# Reading substitutions in a minibinder against a LAGLIDADG endonuclease

The target is a LAGLIDADG endonuclease from leotiomyceta, or possibly one domain of it. Its site is a largely helical surface of aromatic and aliphatic side chains, with charged residues alongside.

Target sequence: MAGFVTGEGCFFVKTSKSKTHKLGISVTLNFIIVQNIRDAFLMESFVDFIGCGSFSIAEKSGIARFTVSNFSKIVDVIIPIFEEYPVLGEKAKDFKDFKEVSVLIKSKAHLNSEGLNKILLIKSNMNFKREL

Starting 72-residue minibinder: MSERRRELARELYEALMERYGMSKREAGKYILLFLVAADEEALEEIRKAIEGYDDPDEVRRIIKRYLREKLQ

In silico complex, binder last:
């Protein structure tokens, strides 16, 4: 079954320093698809299907990036899609972690130090090359 | 994503719309799923599998079978 699942982008837990949060850290969930800039025309279809999403171009690197970061769309649209059409391998582990963080955010657990620390631990164990 | 894989995804997108009459929304759904879940070899197999069919409903069944079989 080698070679069945290879994709670009996917499921990310993003954290940022924030002066407006009591704990100093904001947390968001992102679903990201990276495309070559020549294939940017696909983004309209992704927006039609998903009902939301933003699109950015990095001309120097030749990359187009489709992003969904709205929390209600992550929970109500993105997660159900990949529960119906599961991914395999390392992305499956990332999706499981992504869902766990979504539950913590939905319950507002991320607004206290115990819940935030749990999210940070989950993020640290996710196997994205960007974490190296 | 390899250049070849992106080219296959683009070709499939266009074929789904132009040859099989799928809406932009439906074609976009399948391409998004393929970009997340399918490698170059899988995209080639899907392309070859649907080429012999004129009926869009048969093409939908083939695509869903490929996506579903990744669960086993």
């Amino acid at each position: 079954m080698a070679g069945f699942v290879t994709g670009e982008g996917c499921f990310f837990v993003k954290t940022s320093k924030s002066k407006t949060h009591k704990l100093g850290i904001s947390v968001t969930l992102n679903f990201i698809i990276v495309q070559n800039i020549r294939d940017a025309f696909l983004m309209e279809s992704f927006v039609d299907f998903i009902g939301c999403g933003s699109f950015s171009i990095a001309e120097k690197s030749g990359i187009a990036r489709f992003t969904v970061s709205n929390f209600s769309k992550i929970v109500d649209v993105i997660i159900p899609i990949f529960e119906e059409y599961p991914v395999l391998g390392e992305k499956a582990k990332d999706f499981k972690d992504f869902k766990e963080v979504s539950v913590l955010i939905k319950s507002k657990a991320h607004l206290n130090s115990e819940g935030l620390n749990k999210i940070l631990l989950i993020k640290s164990n996710m196997n994205f090359k960007r974490e190296l | 994503m390899s250049e070849r894989r992106r080219e296959l995804a683009r070709e499939l997108y266009e074929a789904l719309m132009e040859r099989y009459g799928m809406s932009k929304r439906e074609a976009g759904k399948y391409i998004l799923l393929f970009l997340v879940a399918a490698d170059e070899e899988a995209l080639e197999e899907i392309r070859k599998a649907i080429e012999g069919y004129d009926d869009p409903d048969e093409v939908r069944r083939i695509i869903k079978r490929y996506l579903r079989e990744k669960l086993q």

All structures and binding outcomes here are predicted rather than measured. Each mutant is compared with the reference, the best design so far, and substitutions are always in the binder.

## 1. Mutant R68K

Does the R68K mutant gain or lose affinity for the target?

Result: Neither; predicted affinity is about the same. Binder Arg68, in helix 4, has no stable contact, whereas lysine forms a salt bridge with target Glu84 and rests against target Tyr85. Meanwhile, binder Leu32 loses contact with target Ile33, which may offset the gain. The starting design remains the reference.

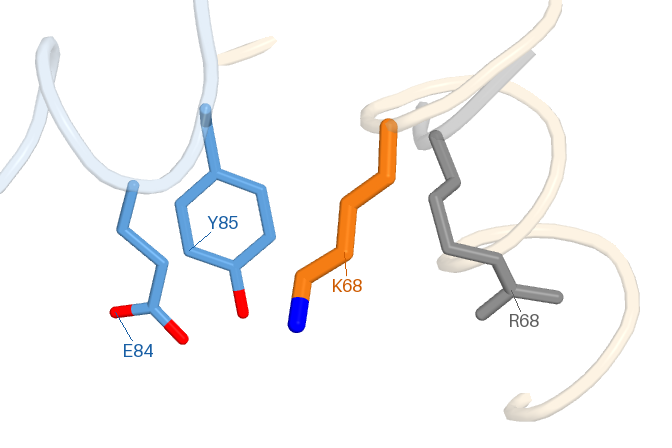
R68K beside target Glu84 and Tyr85, with the old side chain gray, the new one orange and target residues blue. Each close-up shows one of several predicted models, with close polar atoms joined by dashes; only those that persist from model to model count as bonds in the text.

## 2. Mutant E3S, R5Y

Do E3S and R5Y together impair binding?

Result: No; predicted binding is left intact. In helix 1, serine gives up the salt bridge from binder Glu3 to target Arg38. Binder Arg5 only grazes target Gly7 and Glu8, and tyrosine finds no lasting partner. These contacts seem dispensable, and the reference stays.

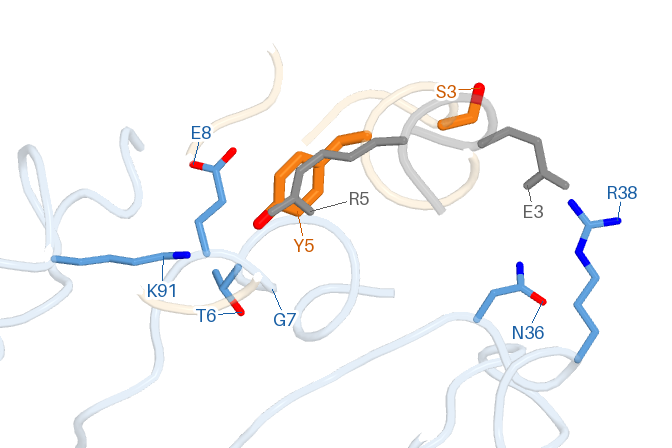
E3S and R5Y with target Gly7, Glu8, Arg38 and nearby residues.

## 3. Mutant R5L

Would you expect R5L to improve, impair or maintain binding?

Result: It likely maintains binding, according to the prediction. Like tyrosine, leucine drops the faint contact with target Gly7 and Glu8, suggesting that binder position 5 contributes little. R5L is not kept.

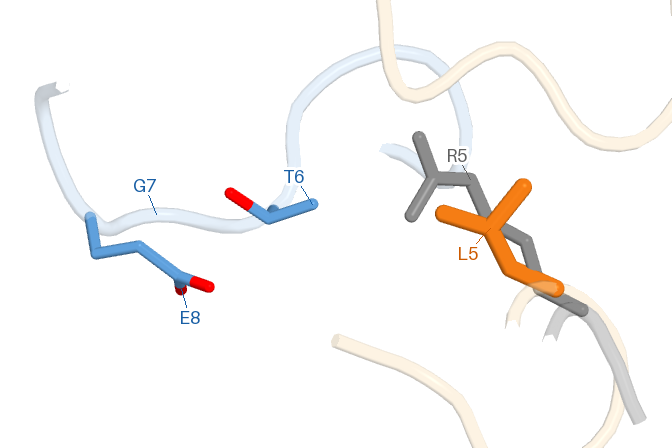
R5L with target Thr6, Gly7 and Glu8.

## 4. Mutant K64E

In your opinion, does K64E push affinity up or down?

Result: Up, by a large predicted margin. Binder Lys64 in helix 4 has no steady partner, but glutamate packs against target Tyr85 and hydrogen-bonds to it. Binder Lys29 also gains a hydrogen bond to that tyrosine, and binder Leu35 reaches target Gln35. A carboxylate is a good acceptor for a tyrosine hydroxyl, so it plausibly helps organize the interface around this ring. This mutant becomes the reference.

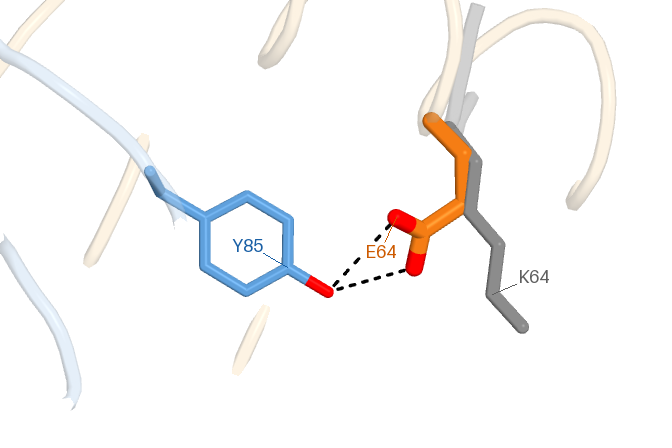
K64E with target Tyr85.

## 5. Mutant K29R

Plainly put, does K29R help or harm binding?

Result: It harms predicted binding greatly. Binder Lys29 in helix 2 lies against target Phe49 and Tyr85 and hydrogen-bonds to the latter; arginine here merely brushes Phe49. Binder Arg10 and Tyr13 lose their contacts with target Phe41 and Ser45, respectively, although binder Ala37 gains one with target Val87. The bulkier guanidinium group may disturb how the binder sits. Lys29 stays.

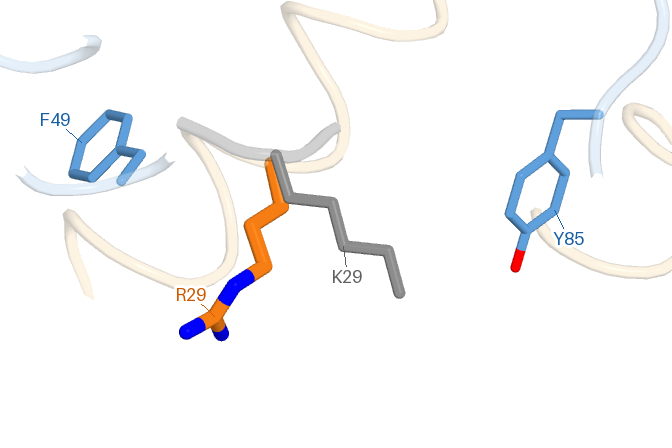
K29R with target Phe49 and Tyr85.

## 6. Mutant R10E, L71Q

Does the binder gain or lose affinity with R10E and L71Q?

Result: It loses a great deal of predicted affinity. Binder Arg10 in helix 1 pairs with target Asp39 while lying near the like-charged target Arg38. Glutamate reverses this, pairing with Arg38 and facing Asp39, and still touches target Phe41. In helix 4, binder Gln71 packs against target Leu88, which leucine only skims. Binder Lys24 also loses its backbone hydrogen bond to target Ser45. The two salt bridges may not be equivalent, but neither substitution is tested alone. Both are dropped.

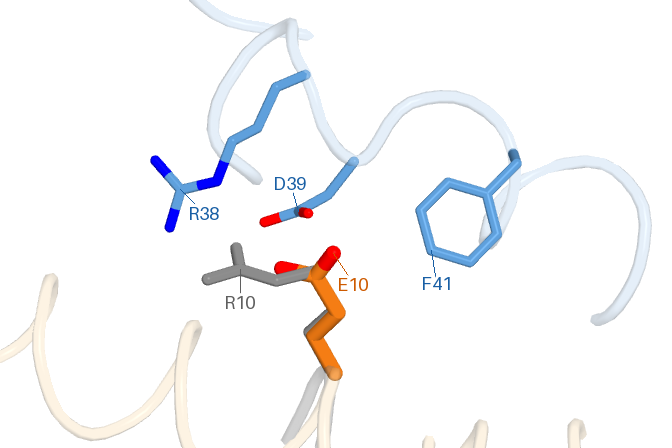
R10E with target Arg38, Asp39 and Phe41.

## 7. Mutant R65W, R68K

Does combining R65W with R68K impair binding?

Result: No, it improves predicted binding. Binder position 65, in helix 4, makes no stable target contact as arginine or tryptophan. In the current reference, binder Arg68 already packs against target Glu84 and Tyr85; lysine keeps this packing and the Glu84 salt bridge but loses a hydrogen bond to Tyr85. Binder Gln72 gains a hydrogen bond to the backbone of target Pro86. These contacts do not clearly explain the gain, and R68K was neutral only in an earlier background, so credit stays with the pair. Both enter the reference.

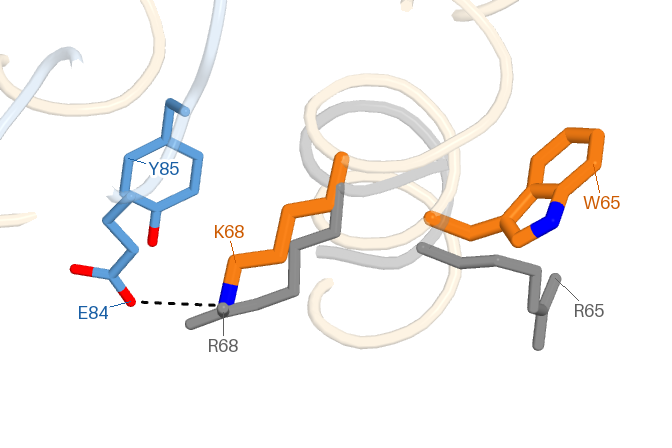
R65W and R68K with target Glu84 and Tyr85.

## 8. Mutant A15L

Is A15L likely to improve, impair or maintain binding?

Result: It is predicted to maintain binding. Neither alanine nor leucine at this helix 1 position engages the target, so the extra hydrophobic bulk apparently adds nothing to the interface. The reference is unchanged.

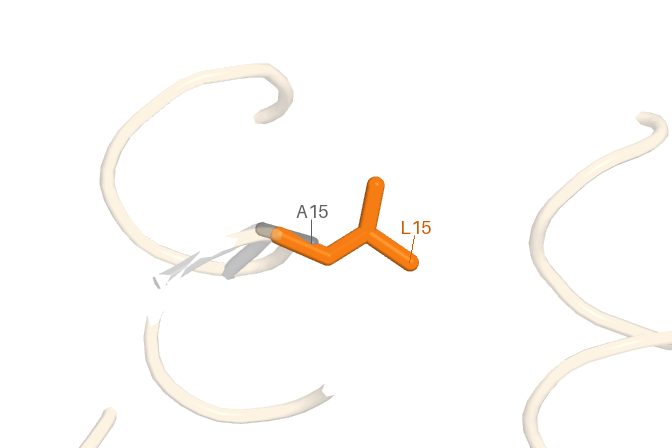
A15L, with no target residue close enough to draw.

## 9. Mutant K29R, L71I

Which way do you think K29R and L71I push affinity?

Result: Down, and steeply, in the prediction. This time binder Arg29 keeps lysine's contacts with target Phe49 and Tyr85, hydrogen bond included, and binder Ile71 rests on target Leu88. Elsewhere, binder Arg10, Arg25 and Leu32 lose packing with target Phe41, Asp48 and Phe31, respectively, while binder Leu32 gains target Phe49 and binder Val36 gains target Ile33.

K29R is the likelier cause, since it is unfavorable alone. A lost hydrogen bond cannot explain both mutants, but a wider shift might, as both separate binder Arg10 from target Phe41. Neither substitution is kept.

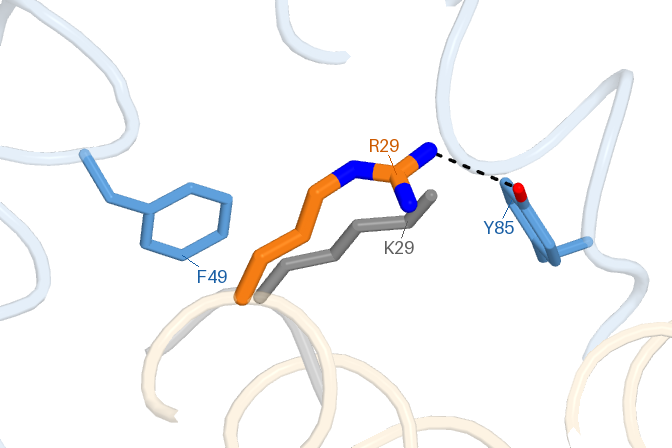
K29R with target Phe49 and Tyr85.

## 10. Mutant K29E, L32H

Do K29E and L32H help or harm binding?

Result: They harm predicted binding severely. In the reference, binder Lys29 holds target Phe49 and Tyr85, and binder Leu32 nestles among target Phe31, Ile33, Phe46 and Ile50. The mutant cannot be placed reliably on the target, so its contacts are unknown. The charge reversal, a polar ring in a hydrophobic pocket, or both could be responsible. The reference stands.

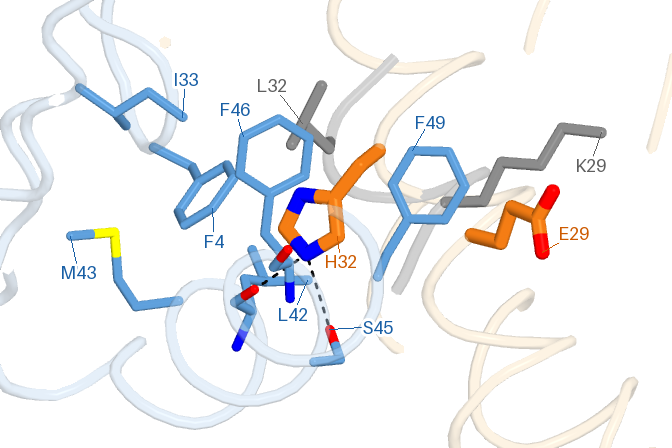
K29E and L32H with target Ile33, Phe46, Phe49 and nearby residues.

## 11. Mutant A37I

Does the A37I mutant gain or lose affinity?

Result: It gains predicted affinity. Binder Ala37 in helix 2 scarcely reaches target Val87, whereas isoleucine packs against target Phe82, Tyr85, Val87 and Leu88. The larger, branched side chain appears to fill hydrophobic space that a methyl group leaves open. A37I joins the reference.

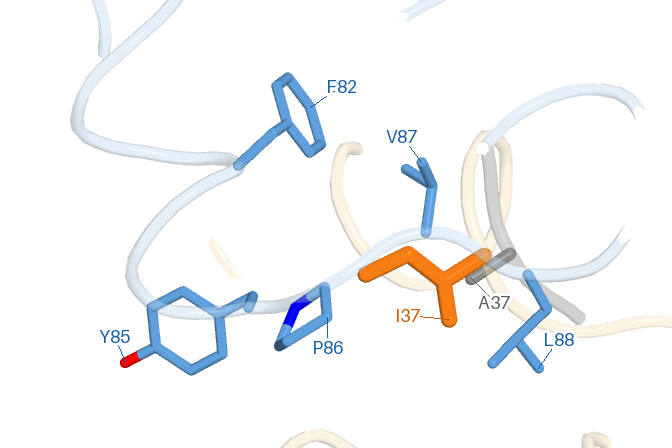
A37I with target Phe82, Tyr85, Pro86, Val87 and Leu88.

## 12. Mutant R10K, L32E

Do R10K and L32E impair binding?

Result: Yes, predicted binding is greatly impaired. The reference has binder Arg10 against target Asp39 and Phe41, and binder Leu32 in its hydrophobic pocket; the mutant yields no trustworthy bound arrangement. Lysine preserves the positive charge, whereas burying glutamate is usually costly, so L32E is the stronger suspect, though it is not isolated. Both are discarded.

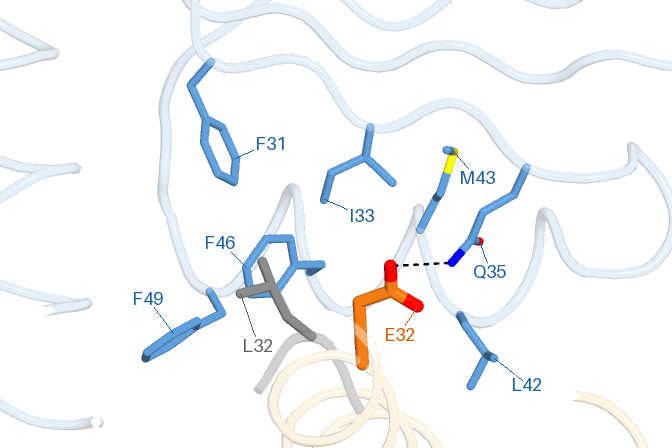
L32E with target Phe31, Ile33, Phe46 and nearby residues.

## 13. Mutant I50V

What is your estimate for I50V: improved, impaired or maintained binding?

Result: Likely maintained, as modelled. The binder's Ile50 lies in helix 3 without a stable target contact, and the slightly smaller valine has none either. The reference keeps isoleucine.

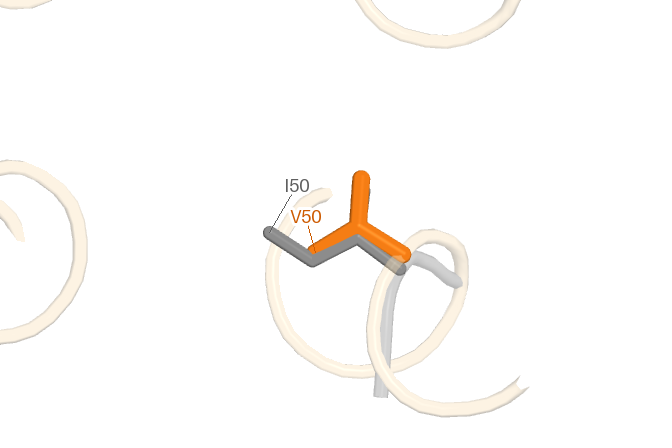
I50V, with no target residue near enough to show.

## 14. Mutant R6A, E14F

Would you say R6A and E14F move affinity up or down?

Result: Up, according to the prediction. Both lie in helix 1. Binder Arg6 now only skims target Gln35, Asn36 and Asp39, and alanine retains a faint contact with Asp39. Binder Glu14 has no steady partner, but phenylalanine packs against target Phe41. Binder Glu3 loses its salt bridge to target Arg38. The new aromatic contact is a plausible source of the gain, although the substitutions are not separated. Both are carried forward.

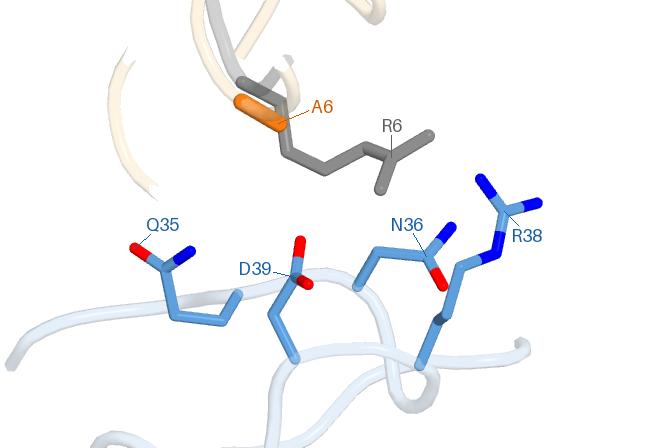
R6A with target Gln35, Asn36, Arg38 and Asp39.

## 15. Mutant L33M

Does L33M help or harm binding?

Result: It harms predicted binding. Binder Leu33 in helix 2 sits against target Phe82 and Tyr85; methionine keeps Tyr85 but trades Phe82 for target Phe49. Added packing of binder Leu32 and Ile37 against target Phe82, and of binder Arg10 against target Arg38, does not compensate. Branched leucine may fit these rings better than flexible methionine. Leu33 stays.

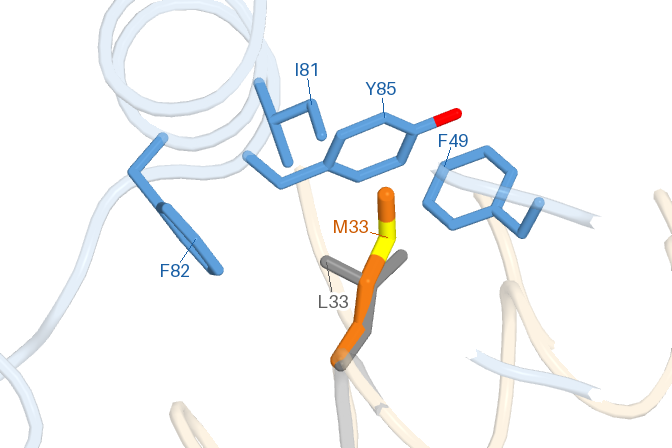
L33M with target Phe49, Ile81, Phe82 and Tyr85.

## 16. Mutant M1E

Is affinity gained or lost with M1E?

Result: Neither; computed affinity is essentially unchanged. The binder's terminal Met1 lightly brushes target Val5, Val34 and Gln35, and glutamate makes no lasting contact. Binder Lys24 also stops packing against target Glu44, apparently at little cost. M1E is not adopted.

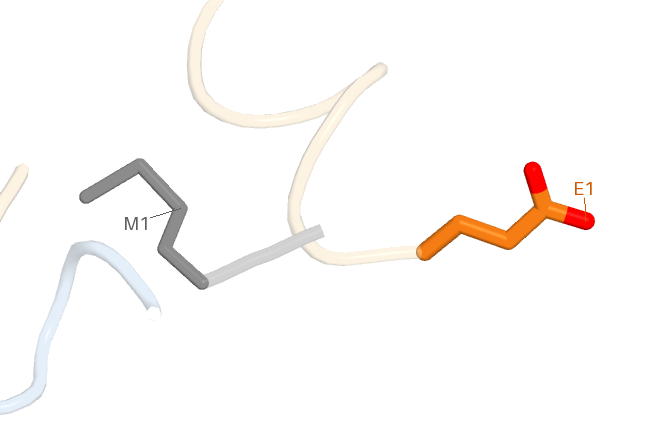
M1E, with the old binder overlaid on the new pose and no target residue close enough to draw.

## 17. Mutant R25E

Does R25E impair binding?

Result: No; binding is predicted to stay intact. Binder Arg25 in helix 2 packs against target Asp48 and Phe49 and hydrogen-bonds to the Asp48 backbone. Glutamate keeps only the packing, which suggests that neither the bond nor the positive charge is essential. The reference is retained.

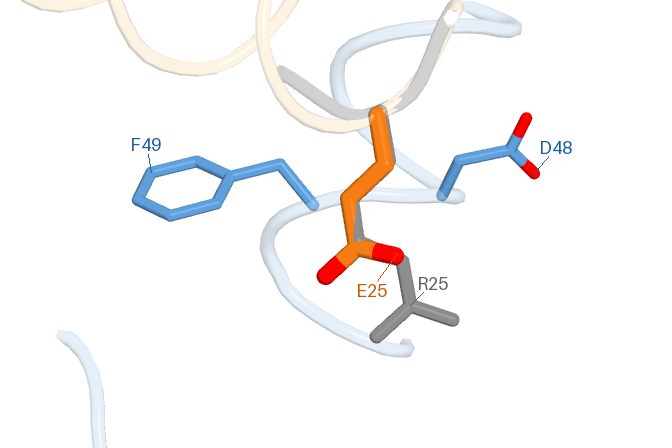
R25E with target Asp48 and Phe49.

## What this target wants from a binder

The best design is mutant 14, carrying R6A, E14F, A37I, K64E, R65W and R68K. It is predicted to bind far better than the starting design, with a confidently modelled interface.

Final sequence: MSERRAELARELYFALMERYGMSKREAGKYILLFLVIADEEALEEIRKAIEGYDDPDEVRRIIEWYLKEKLQ

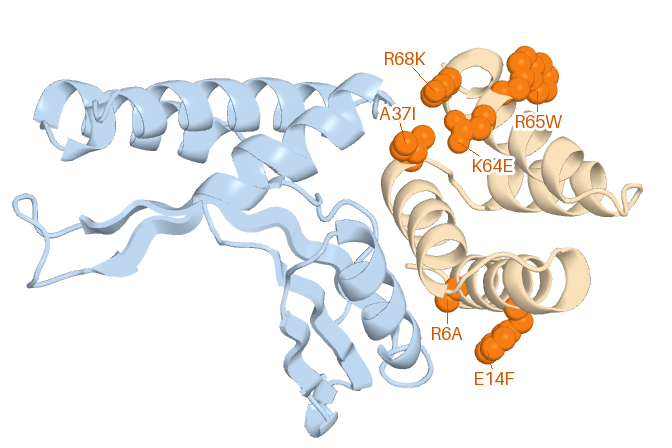
The final complex, with the target pale blue, the binder pale orange and side chains that differ from the start as orange spheres.

The predictions favor an aliphatic face on binder helix 2. Binder Ile31, Leu32 and Leu35 cover target Phe46, binder Leu33 and Val36 meet target Phe82, and binder Ile37 reaches target Tyr85, Val87 and Leu88. They also favor surrounding target Tyr85, with hydrogen bonds from binder Lys29 and Glu64 and packing from binder Leu67 and Lys68. On helix 1, the favored design sets aromatic Tyr13 and Phe14 against target Phe41 and pairs binder Arg10 with target Asp39.

Binder positions 1, 3, 5, 15, 25 and 50 tolerate the substitutions tried, without predicted benefit. The predictions argue against arginine at binder position 29 and methionine at 33, conservative as both look. Less certainly, because the evidence comes from double mutants, they also disfavor polar or charged side chains at 32 and charge reversal at 10 or 29.